# Minibinder mutations against a bacterial (p)ppGpp synthase/HD superfamily hydrolase

Target, the (p)ppGpp synthase/HD superfamily hydrolase: MIVETAKAIARKYHQGQADKARVDYFSGHLTAVASQFHDNELAKAIAYLHDIIEDCDIAPKQLESELMAGGITEQKASTISRVVQLLTKPDVDYFAYLETVKADPLAKVVKLADLTHNMDRSRLNSVSEKDEMRLAKYAKAYAFLTDRHNNPQPTP

Starting minibinder: MVEILYKKTFPAESTGKEILFAMFRFKGKRYQVVIILDSPDYEAYFIDASDLSKEEKREILKRILQ

Structure prediction before any mutation:
């Protein structure tokens, strides 16, 4: 129910959207990220929806309403909408954004899955300097989010 | 055996540490690893690799960090 509703909403709003490699965004990126979750239905639903506020003209309140219309409880719909909003990059600097994501267990695991797919170099036909700059950003974000201590300690 | 598919080291802007990203194949499956380098030390974050043992990860890291 939760995953099927989220999947249907994502398919509707991302219809016609393609990534840089001209792959359908829903069946490509969103499905790849969501497929990394097996037992966590909330995380899987959020994975399908994680770019919907950033990429589509939908407000968090509207997303929440559409989730409830699909039969999701108000509590779970509110949670999904809030976490999708956290995953939507704000105007603040990137690492301030990552601190917010790291502090939320659902946002964190979905962001890590997103980064895993973005770092998969098998999707590249050639590696440009711009591609390597993006990879560096993703790898740094991954290391930051997985660090159990916010400040990795230097070693002797 | 470990087959390195991609390996690149990136400088960190603020700390002087480096980030190494690698993709590799081991026993027919593809994996990713992110390594924070602080020579001679490092911290490795194997991605989606619960199926790899500690000894296997050590072998892989030895190959990647050569």
């Amino acid at each position: 129910m939760i995953v099927e509703t989220a999947k249907a909403i994502a398919r509707k709003y991302h219809q016609g959207q393609a990534d840089k490699a001209r792959v359908d965004y829903f069946s490509g990126h969103l499905t790849a990220v969501a497929s990394q979750f097996h037992d966590n239905e909330l995380a899987k639903a959020i994975a399908y929806l994680h770019d919907i506020i950033e990429d589509c003209d939908i407000a968090p309140k509207q997303l929440e309403s559409e989730l409830m219309a699909g039969g999701i409880t108000e509590q779970k719909a509110s949670t999904i909408s809030r976490v999708v909003q956290l995953l939507t990059k704000p105007d603040v600097d990137y690492f301030a954004y990552l601190e917010t994501v790291k502090a939320d267990p659902l946002a964190k695991v979905v962001k890590l899955a997103d980064l895993t797919h973005n770092m998969d170099r098998s999707r590249l036909n050639s590696v440009s300097e711009k591609d390597e700059m993006r990879l560096a950003k993703y790898a740094k974000a991954y290391a930051f989010l997985t660090d159990r201590h916010n400040n990795p300690q230097p070693t002797p | 055996m470990v087959e390195i598919l991609y390996k690149k080291t990136f400088p960190a802007e603020s700390t002087g540490k480096e980030i190494l990203f690698a993709m590799f194949r081991f026993k027919g499956k593809r994996y990713q690893v992110v390594i924070i380098l602080d020579s001679p030390d490092y911290e490795a974050y194997f991605i989606d690799a619960s199926d790899l043992s500690k000894e296997e990860k050590r072998e892989i890291l030895k190959r990647i960090l050569q």

All structures and binding effects here are computed predictions, not experimental measurements.

## D38V

Binder D38, on the third strand, has no lasting contact with the target. What does D38V do?

Prediction: Computed binding goes down, and the starting design remains the incumbent. Valine makes no lasting contact either, so the interface does not explain the loss.

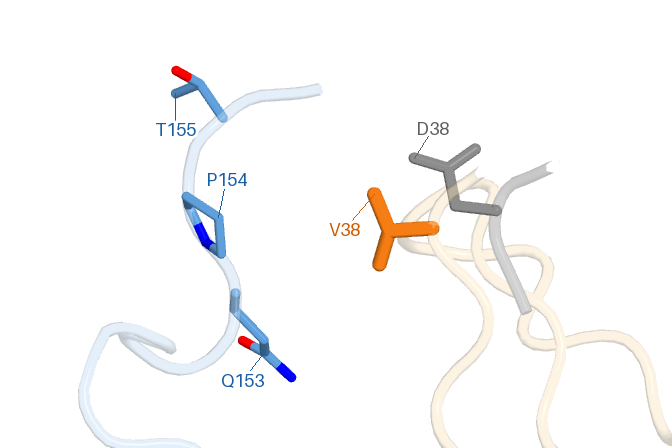
D38V near target Q153, P154 and T155, with the old side chain gray, the new one orange and target residues blue. Each close-up shows one of several predicted models, with close polar atoms joined by dashes; the description keeps to bonds found in a majority of the models.

## F10M + Q32R + I47P

Binder F10 rests against target E132, L135 and A136, Q32 hydrogen-bonds to the target's T116 backbone, and I47 lies against T116 and Y142. How does F10M + Q32R + I47P fare?

Prediction: This mutant is less likely to bind, by the model. The binder shifts, M10 moves toward target A139 and K140, and R32 pairs with target D120, while P47 keeps isoleucine's partners. First-strand contacts with target E132 and K140's hydrogen bond disappear, which may outweigh the new salt bridge.

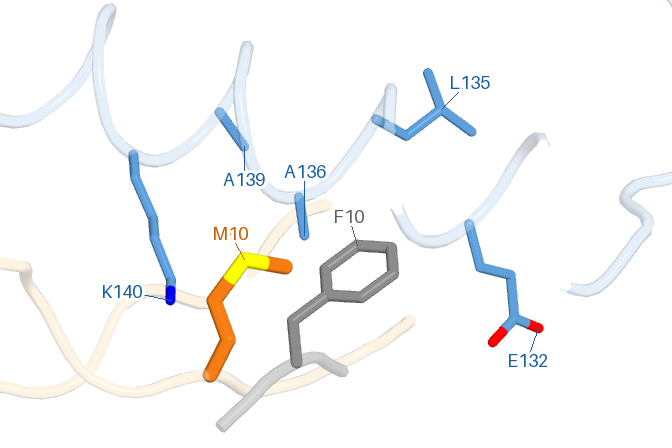
F10M with target E132, L135, A136, A139 and K140.

## F10W

Binder F10 covers target E132, L135 and A136. What happens when F10W enlarges the ring?

Prediction: Computed binding is about the same, and the incumbent stays. Tryptophan gives up target E132 but reaches A139 and K140. This stretch of helix apparently accommodates a larger ring without rewarding it.

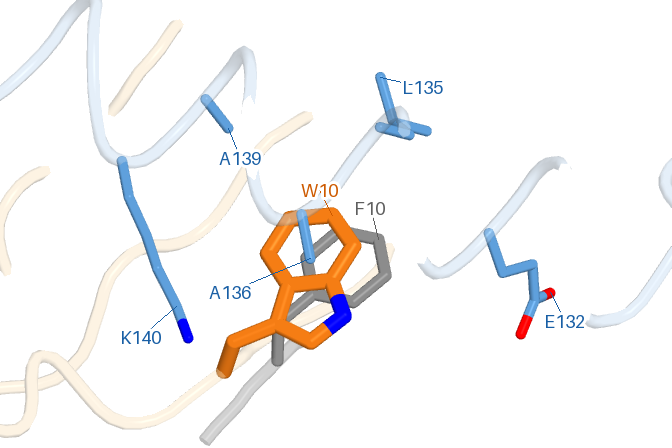
F10W with target E132, L135, A136, A139 and K140.

## F10V

What if F10V puts a small, branched side chain over the same target residues, E132, L135 and A136?

Prediction: The mutation is predicted to impair binding severely, and the model cannot place the binder reliably. Since tryptophan is tolerated, valine is probably too short to cover the surface around the target's small A136.

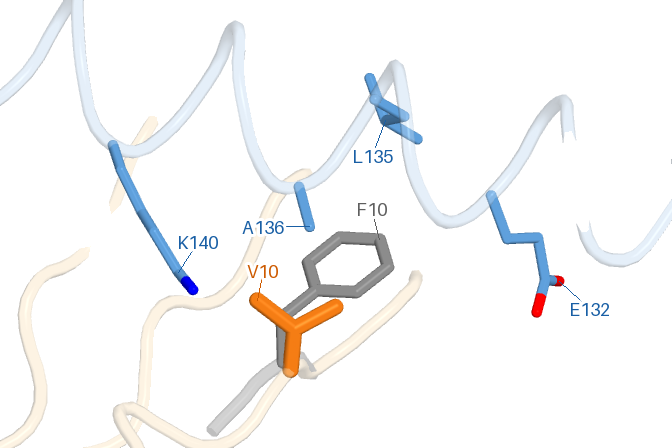
F10V laid onto the earlier design's pose, with target E132, L135, A136 and K140.

## Y6H + P11D + I19V

Binder Y6 leans on target R121 and L135, the P11 backbone hydrogen-bonds to target K140, and I19 meets target A139. What follows from Y6H + P11D + I19V?

Prediction: Computed binding falls sharply, with no dependable bound arrangement. Smaller side chains at binder positions 6 and 19 may remove nonpolar cover, but the three effects cannot be separated.

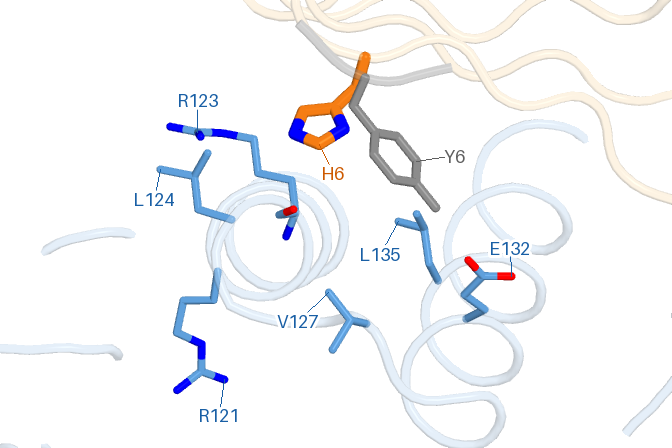
Y6H with target residues including R121, R123, E132 and L135.

## F21Y

Binder F21, on the second strand, sits against target M119 and L135. Does the hydroxyl added by F21Y matter?

Prediction: F21Y is predicted to improve binding and becomes the incumbent. The ring keeps both partners, and elsewhere binder E43 gains a salt bridge with target R148. The hydroxyl has no evident hydrogen-bond partner, so the local contacts leave the gain unexplained.

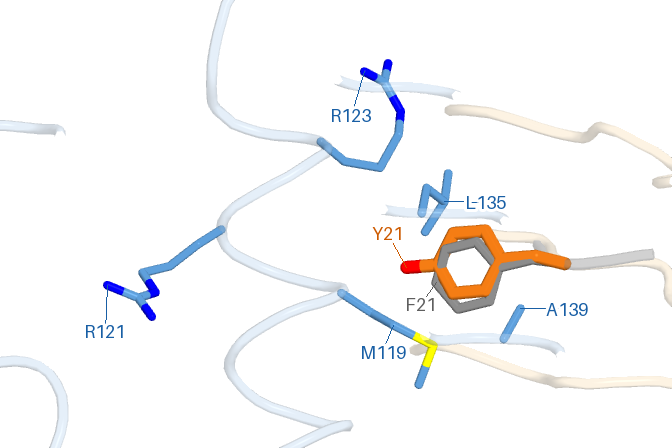
F21Y with target M119, R121, R123, L135 and A139.

## P11A + I19V + R30L

Binder P11 now only grazes target K140, I19 meets target A139, K140 and A143, and R30 forms a salt bridge with target D120. How does P11A + I19V + R30L compare?

Prediction: The mutant is predicted to bind more weakly. A11 makes a backbone hydrogen bond to target K140 and V19 keeps isoleucine's partners, but L30 loses touch with the target and binder Q32 releases the T116 backbone. The missing salt bridge is a plausible cause, though it is not isolated.

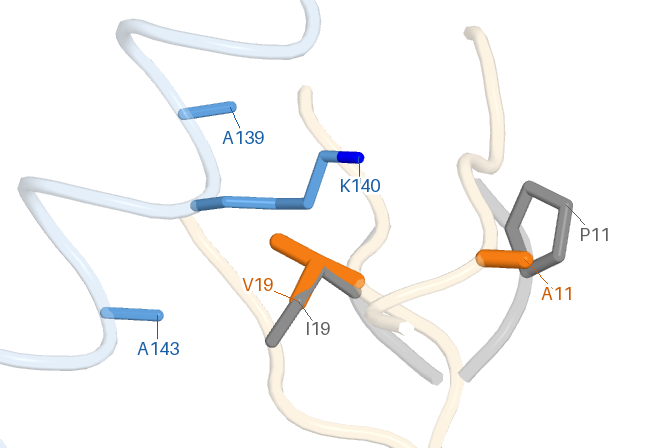
I19V and P11A with target A139, K140 and A143.

## Y21F + Y45F + I47V

Binder Y21 contacts target M119 and L135, Y45 touches target T146 and hydrogen-bonds to its backbone, and I47 meets target T116 and Y142. What does Y21F + Y45F + I47V do?

Prediction: Computed binding drops steeply. F21 and V47 keep the same partners, and F45 trades its hydrogen bond for contact with target Y142 and A143. Binder Y6 and Q32 also lose hydrogen bonds. Undoing F21Y probably contributes, while the shares of the other mutations are unknown.

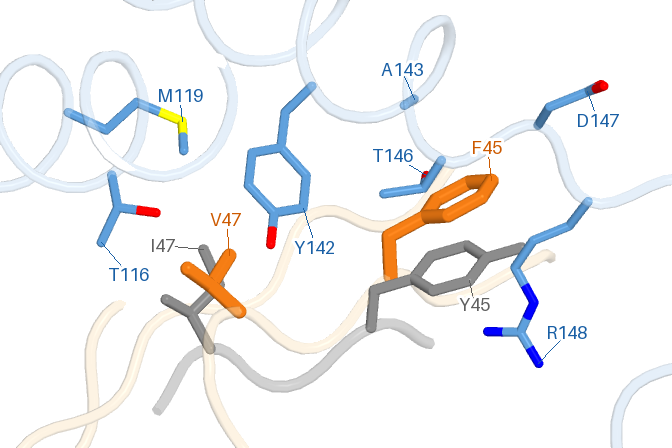
Y45F and I47V with target residues including T116, Y142, A143 and T146.

## Y21H

Can Y21H stand in for the binder tyrosine that lies against target M119 and L135?

Prediction: This mutant is far less likely to bind, by the model. Histidine touches target M119 and A139 but loses L135, as do binder Y6 and F10. A smaller, more polar ring seems unable to hold this hydrophobic cluster together.

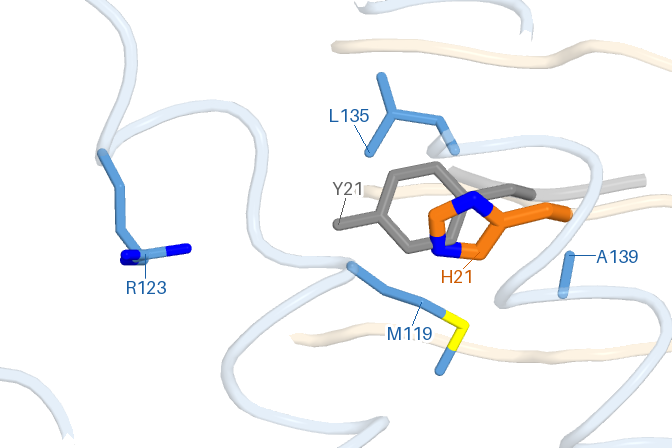
Y21H with target M119, R123, L135 and A139.

## I36L + E43Q + I47T

Binder I36 touches target A143, E43 pairs with target R148 while lying near the like-charged D147, and I47 meets target T116 and Y142. What comes of I36L + E43Q + I47T?

Prediction: Together they are predicted to impair binding. L36 adds target D147 and T47 keeps isoleucine's partners, but Q43 no longer engages the target. Losing the salt bridge, or placing a polar threonine against the target's ring, could be responsible.

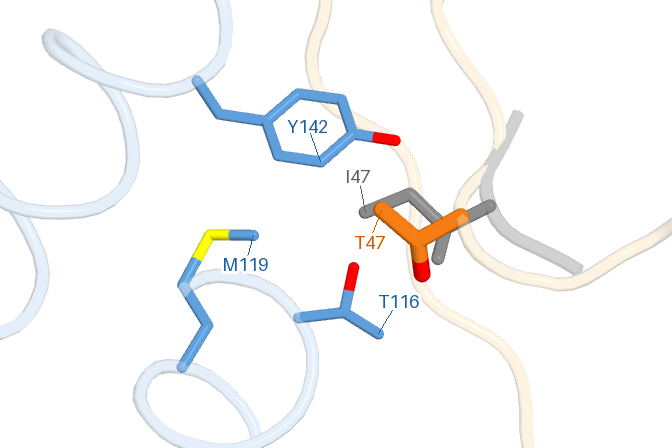
I47T with target T116, M119 and Y142.

## S14Y + Y45H + I47P

Binder S14, in a loop, just brushes target Q153. Y45 touches and hydrogen-bonds to target T146, and I47 meets target T116 and Y142. How does S14Y + Y45H + I47P fare?

Prediction: The mutant is predicted to bind more tightly and becomes the incumbent, carrying all three mutations forward. Y14 settles among target Y94, F95, L98, K140, A141, F144 and P154, and binder T15 gains contacts too. H45 still touches target T146 without the hydrogen bond, and P47 keeps both partners. Covering a largely hydrophobic patch is the likeliest benefit, although S14Y is not tested alone.

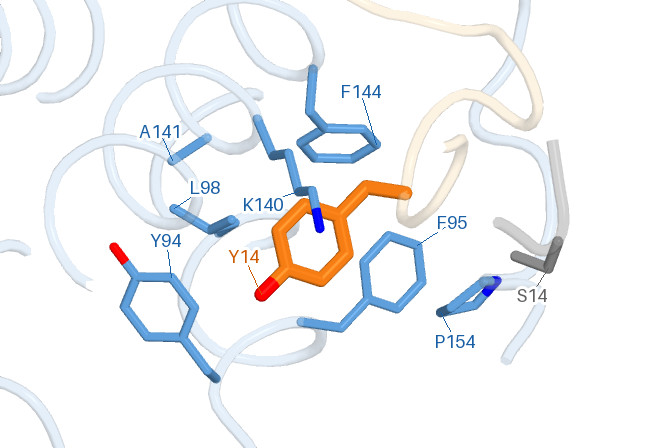
S14Y, with the old binder laid onto the new pose, among target residues including Y94, F95, L98 and F144.

## G16D

Binder G16 lies in the same loop as Y14 and makes no persistent target contact. What is the effect of G16D?

Prediction: Computed binding goes up, and this mutant is the new incumbent. Aspartate also stays clear of the target, but binder Y14 leaves target Y94 and L98 and hydrogen-bonds to D147 and the A143 backbone. Replacing flexible glycine may favor a loop shape that supports these bonds.

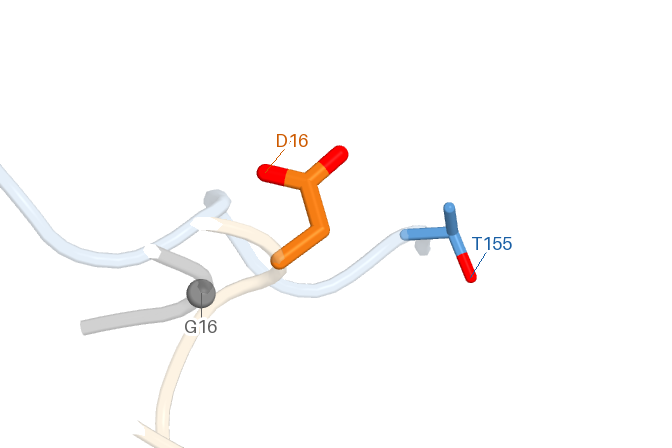
G16D with target T155.

## K8Y

Binder K8, on the first strand, forms a salt bridge with target E132. What does K8Y change?

Prediction: Computed binding holds roughly level, so the incumbent is kept. The salt bridge goes, and tyrosine only skims target A136, suggesting that the charge pair contributes little.

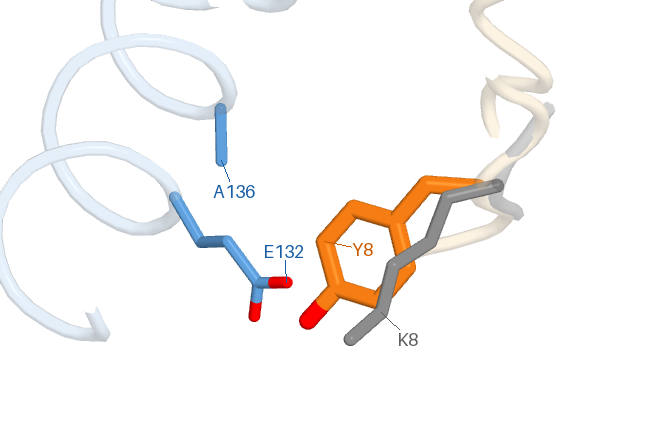
K8Y with target E132 and A136.

## E13D

Binder loop residue E13 lies against target K140 and pairs with its charge. Does shortening it through E13D matter?

Prediction: The mutant is about as likely to bind, by the model, and is not carried forward. Aspartate preserves the salt bridge and also touches target F95. Either acid seems able to reach the flexible lysine.

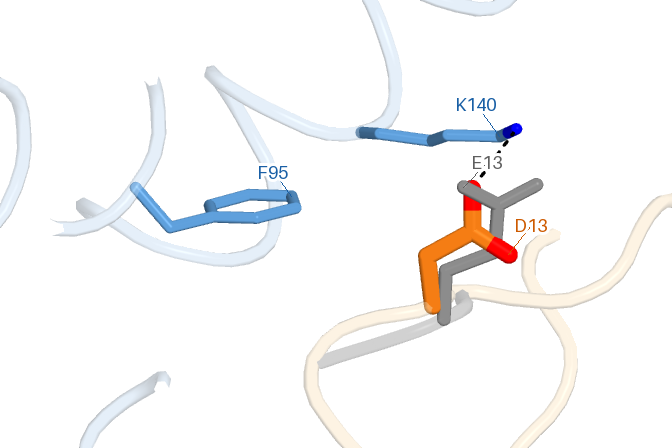
E13D with target F95 and K140.

## Y6I + E13M + I19A

Binder Y6 contacts target R123 and L135, E13 pairs with target K140, and I19 meets target K140 and A143. How does Y6I + E13M + I19A compare?

Prediction: It is predicted to bind much more weakly. I6 and A19 retain only glancing contacts. M13 reaches target L98 and F144 but cannot form the salt bridge, and binder Y14 loses both hydrogen bonds. Thinner packing and a disturbed loop may both contribute.

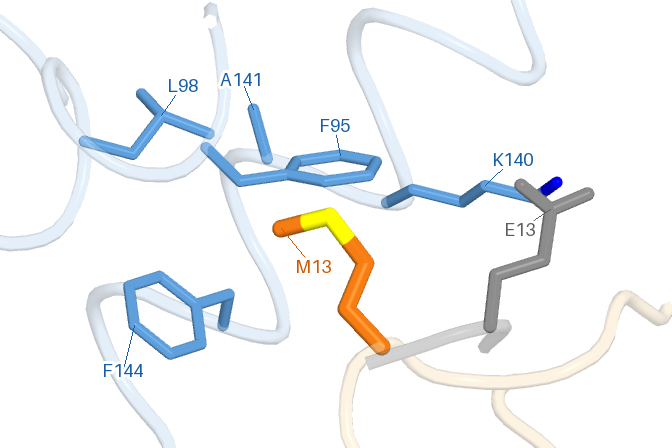
E13M with target F95, L98, K140, A141 and F144.

## E43R + P47I + D48E

Binder E43, near target D147, makes a salt bridge and a backbone hydrogen bond with target R148. P47 meets target T116 and Y142, and D48 touches target Q36. What does E43R + P47I + D48E do?

Prediction: Computed binding declines. I47 and E48 keep the same partners, while R43 abandons target R148 for D147. Binder Y14 and K17 both lose their bonds to that aspartate, so arginine may be competing for an already occupied partner.

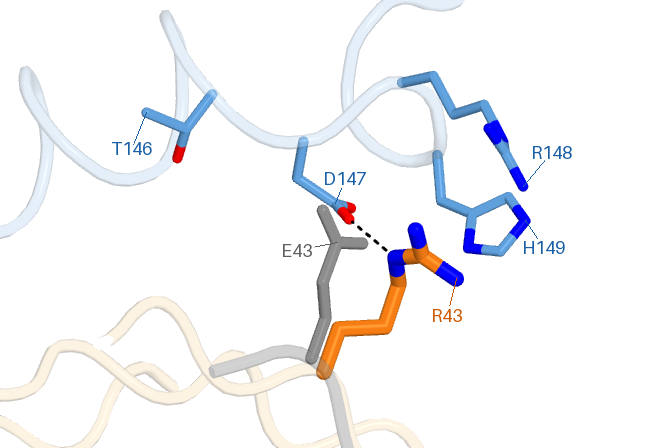
E43R with target T146, D147, R148 and H149.

## Y14Q + Y21R + M23T

Binder Y14 contacts target F95, A143, F144 and D147, Y21 covers target M119, L135 and A139, and M23 meets target D120 and R123. What follows from Y14Q + Y21R + M23T?

Prediction: The combination is predicted to impair binding greatly. Q14 makes only faint contacts and T23 none that last. R21 keeps tyrosine's partners and hydrogen-bonds to the target's M119 backbone, but brings charge to a nonpolar patch. Losing two rings and a methionine probably costs too much hydrophobic contact.

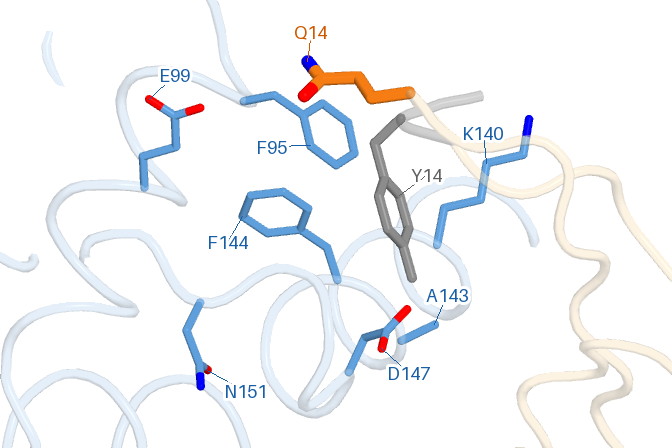
Y14Q with target residues including F95, E99, A143, F144 and D147.

## K8E

Binder K8 pairs with target E132. What happens when K8E reverses its charge?

Prediction: Computed binding is essentially unchanged, and the incumbent stands. Glutamate makes no lasting target contact. As with K8Y, the salt bridge appears dispensable, perhaps because water readily takes its place.

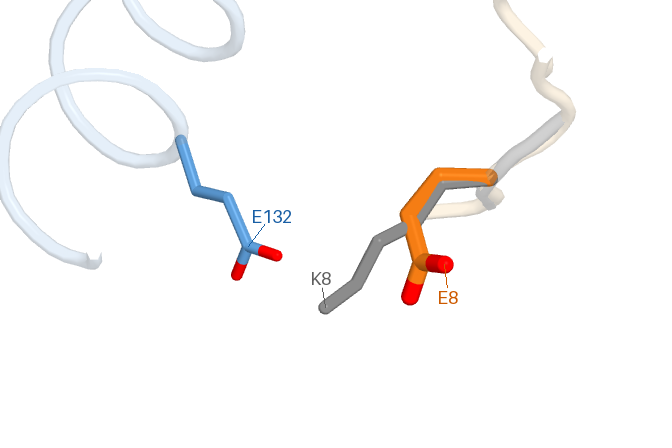
K8E with target E132.

## The final design and what the target favors

The best design carries S14Y + G16D + F21Y + Y45H + I47P. It is predicted to bind much more tightly than the starting design, with a confidently modelled interface.

Final minibinder: MVEILYKKTFPAEYTDKEILYAMFRFKGKRYQVVIILDSPDYEAHFPDASDLSKEEKREILKRILQ

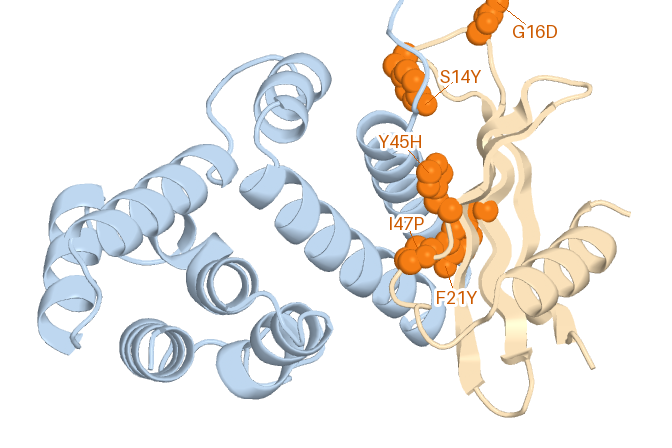
The whole final complex, with the target pale blue, the binder pale orange and side chains that differ from the start as orange spheres.

The predictions favor aromatic cover for the target's helical face. The clearest evidence is at binder position 21, over target M119 and L135, where tyrosine outperforms phenylalanine and histidine does poorly. Position 10, over target A136 and A139, accepts phenylalanine or tryptophan but not valine.

In the binder's loop, the model favors aspartate over glycine at 16, though it does not touch the target. Tyrosine at 14 appears to suit target F95 and F144 while hydrogen-bonding to A143 and D147, but it only ever changes alongside other residues.

Combined mutations also suggest keeping binder Y6, I19 and M23 for packing, R30 opposite target D120, an acid at 13 opposite target K140, and E43 opposite target R148. Binder H45 and P47 are compatible with target T146 and Y142, though their own contributions are unknown, and position 8 tolerates lysine, tyrosine or glutamate.

Overall, the predictions argue against shrinking the central hydrophobic side chains, making them much more polar, or adding a charge that competes for target D147.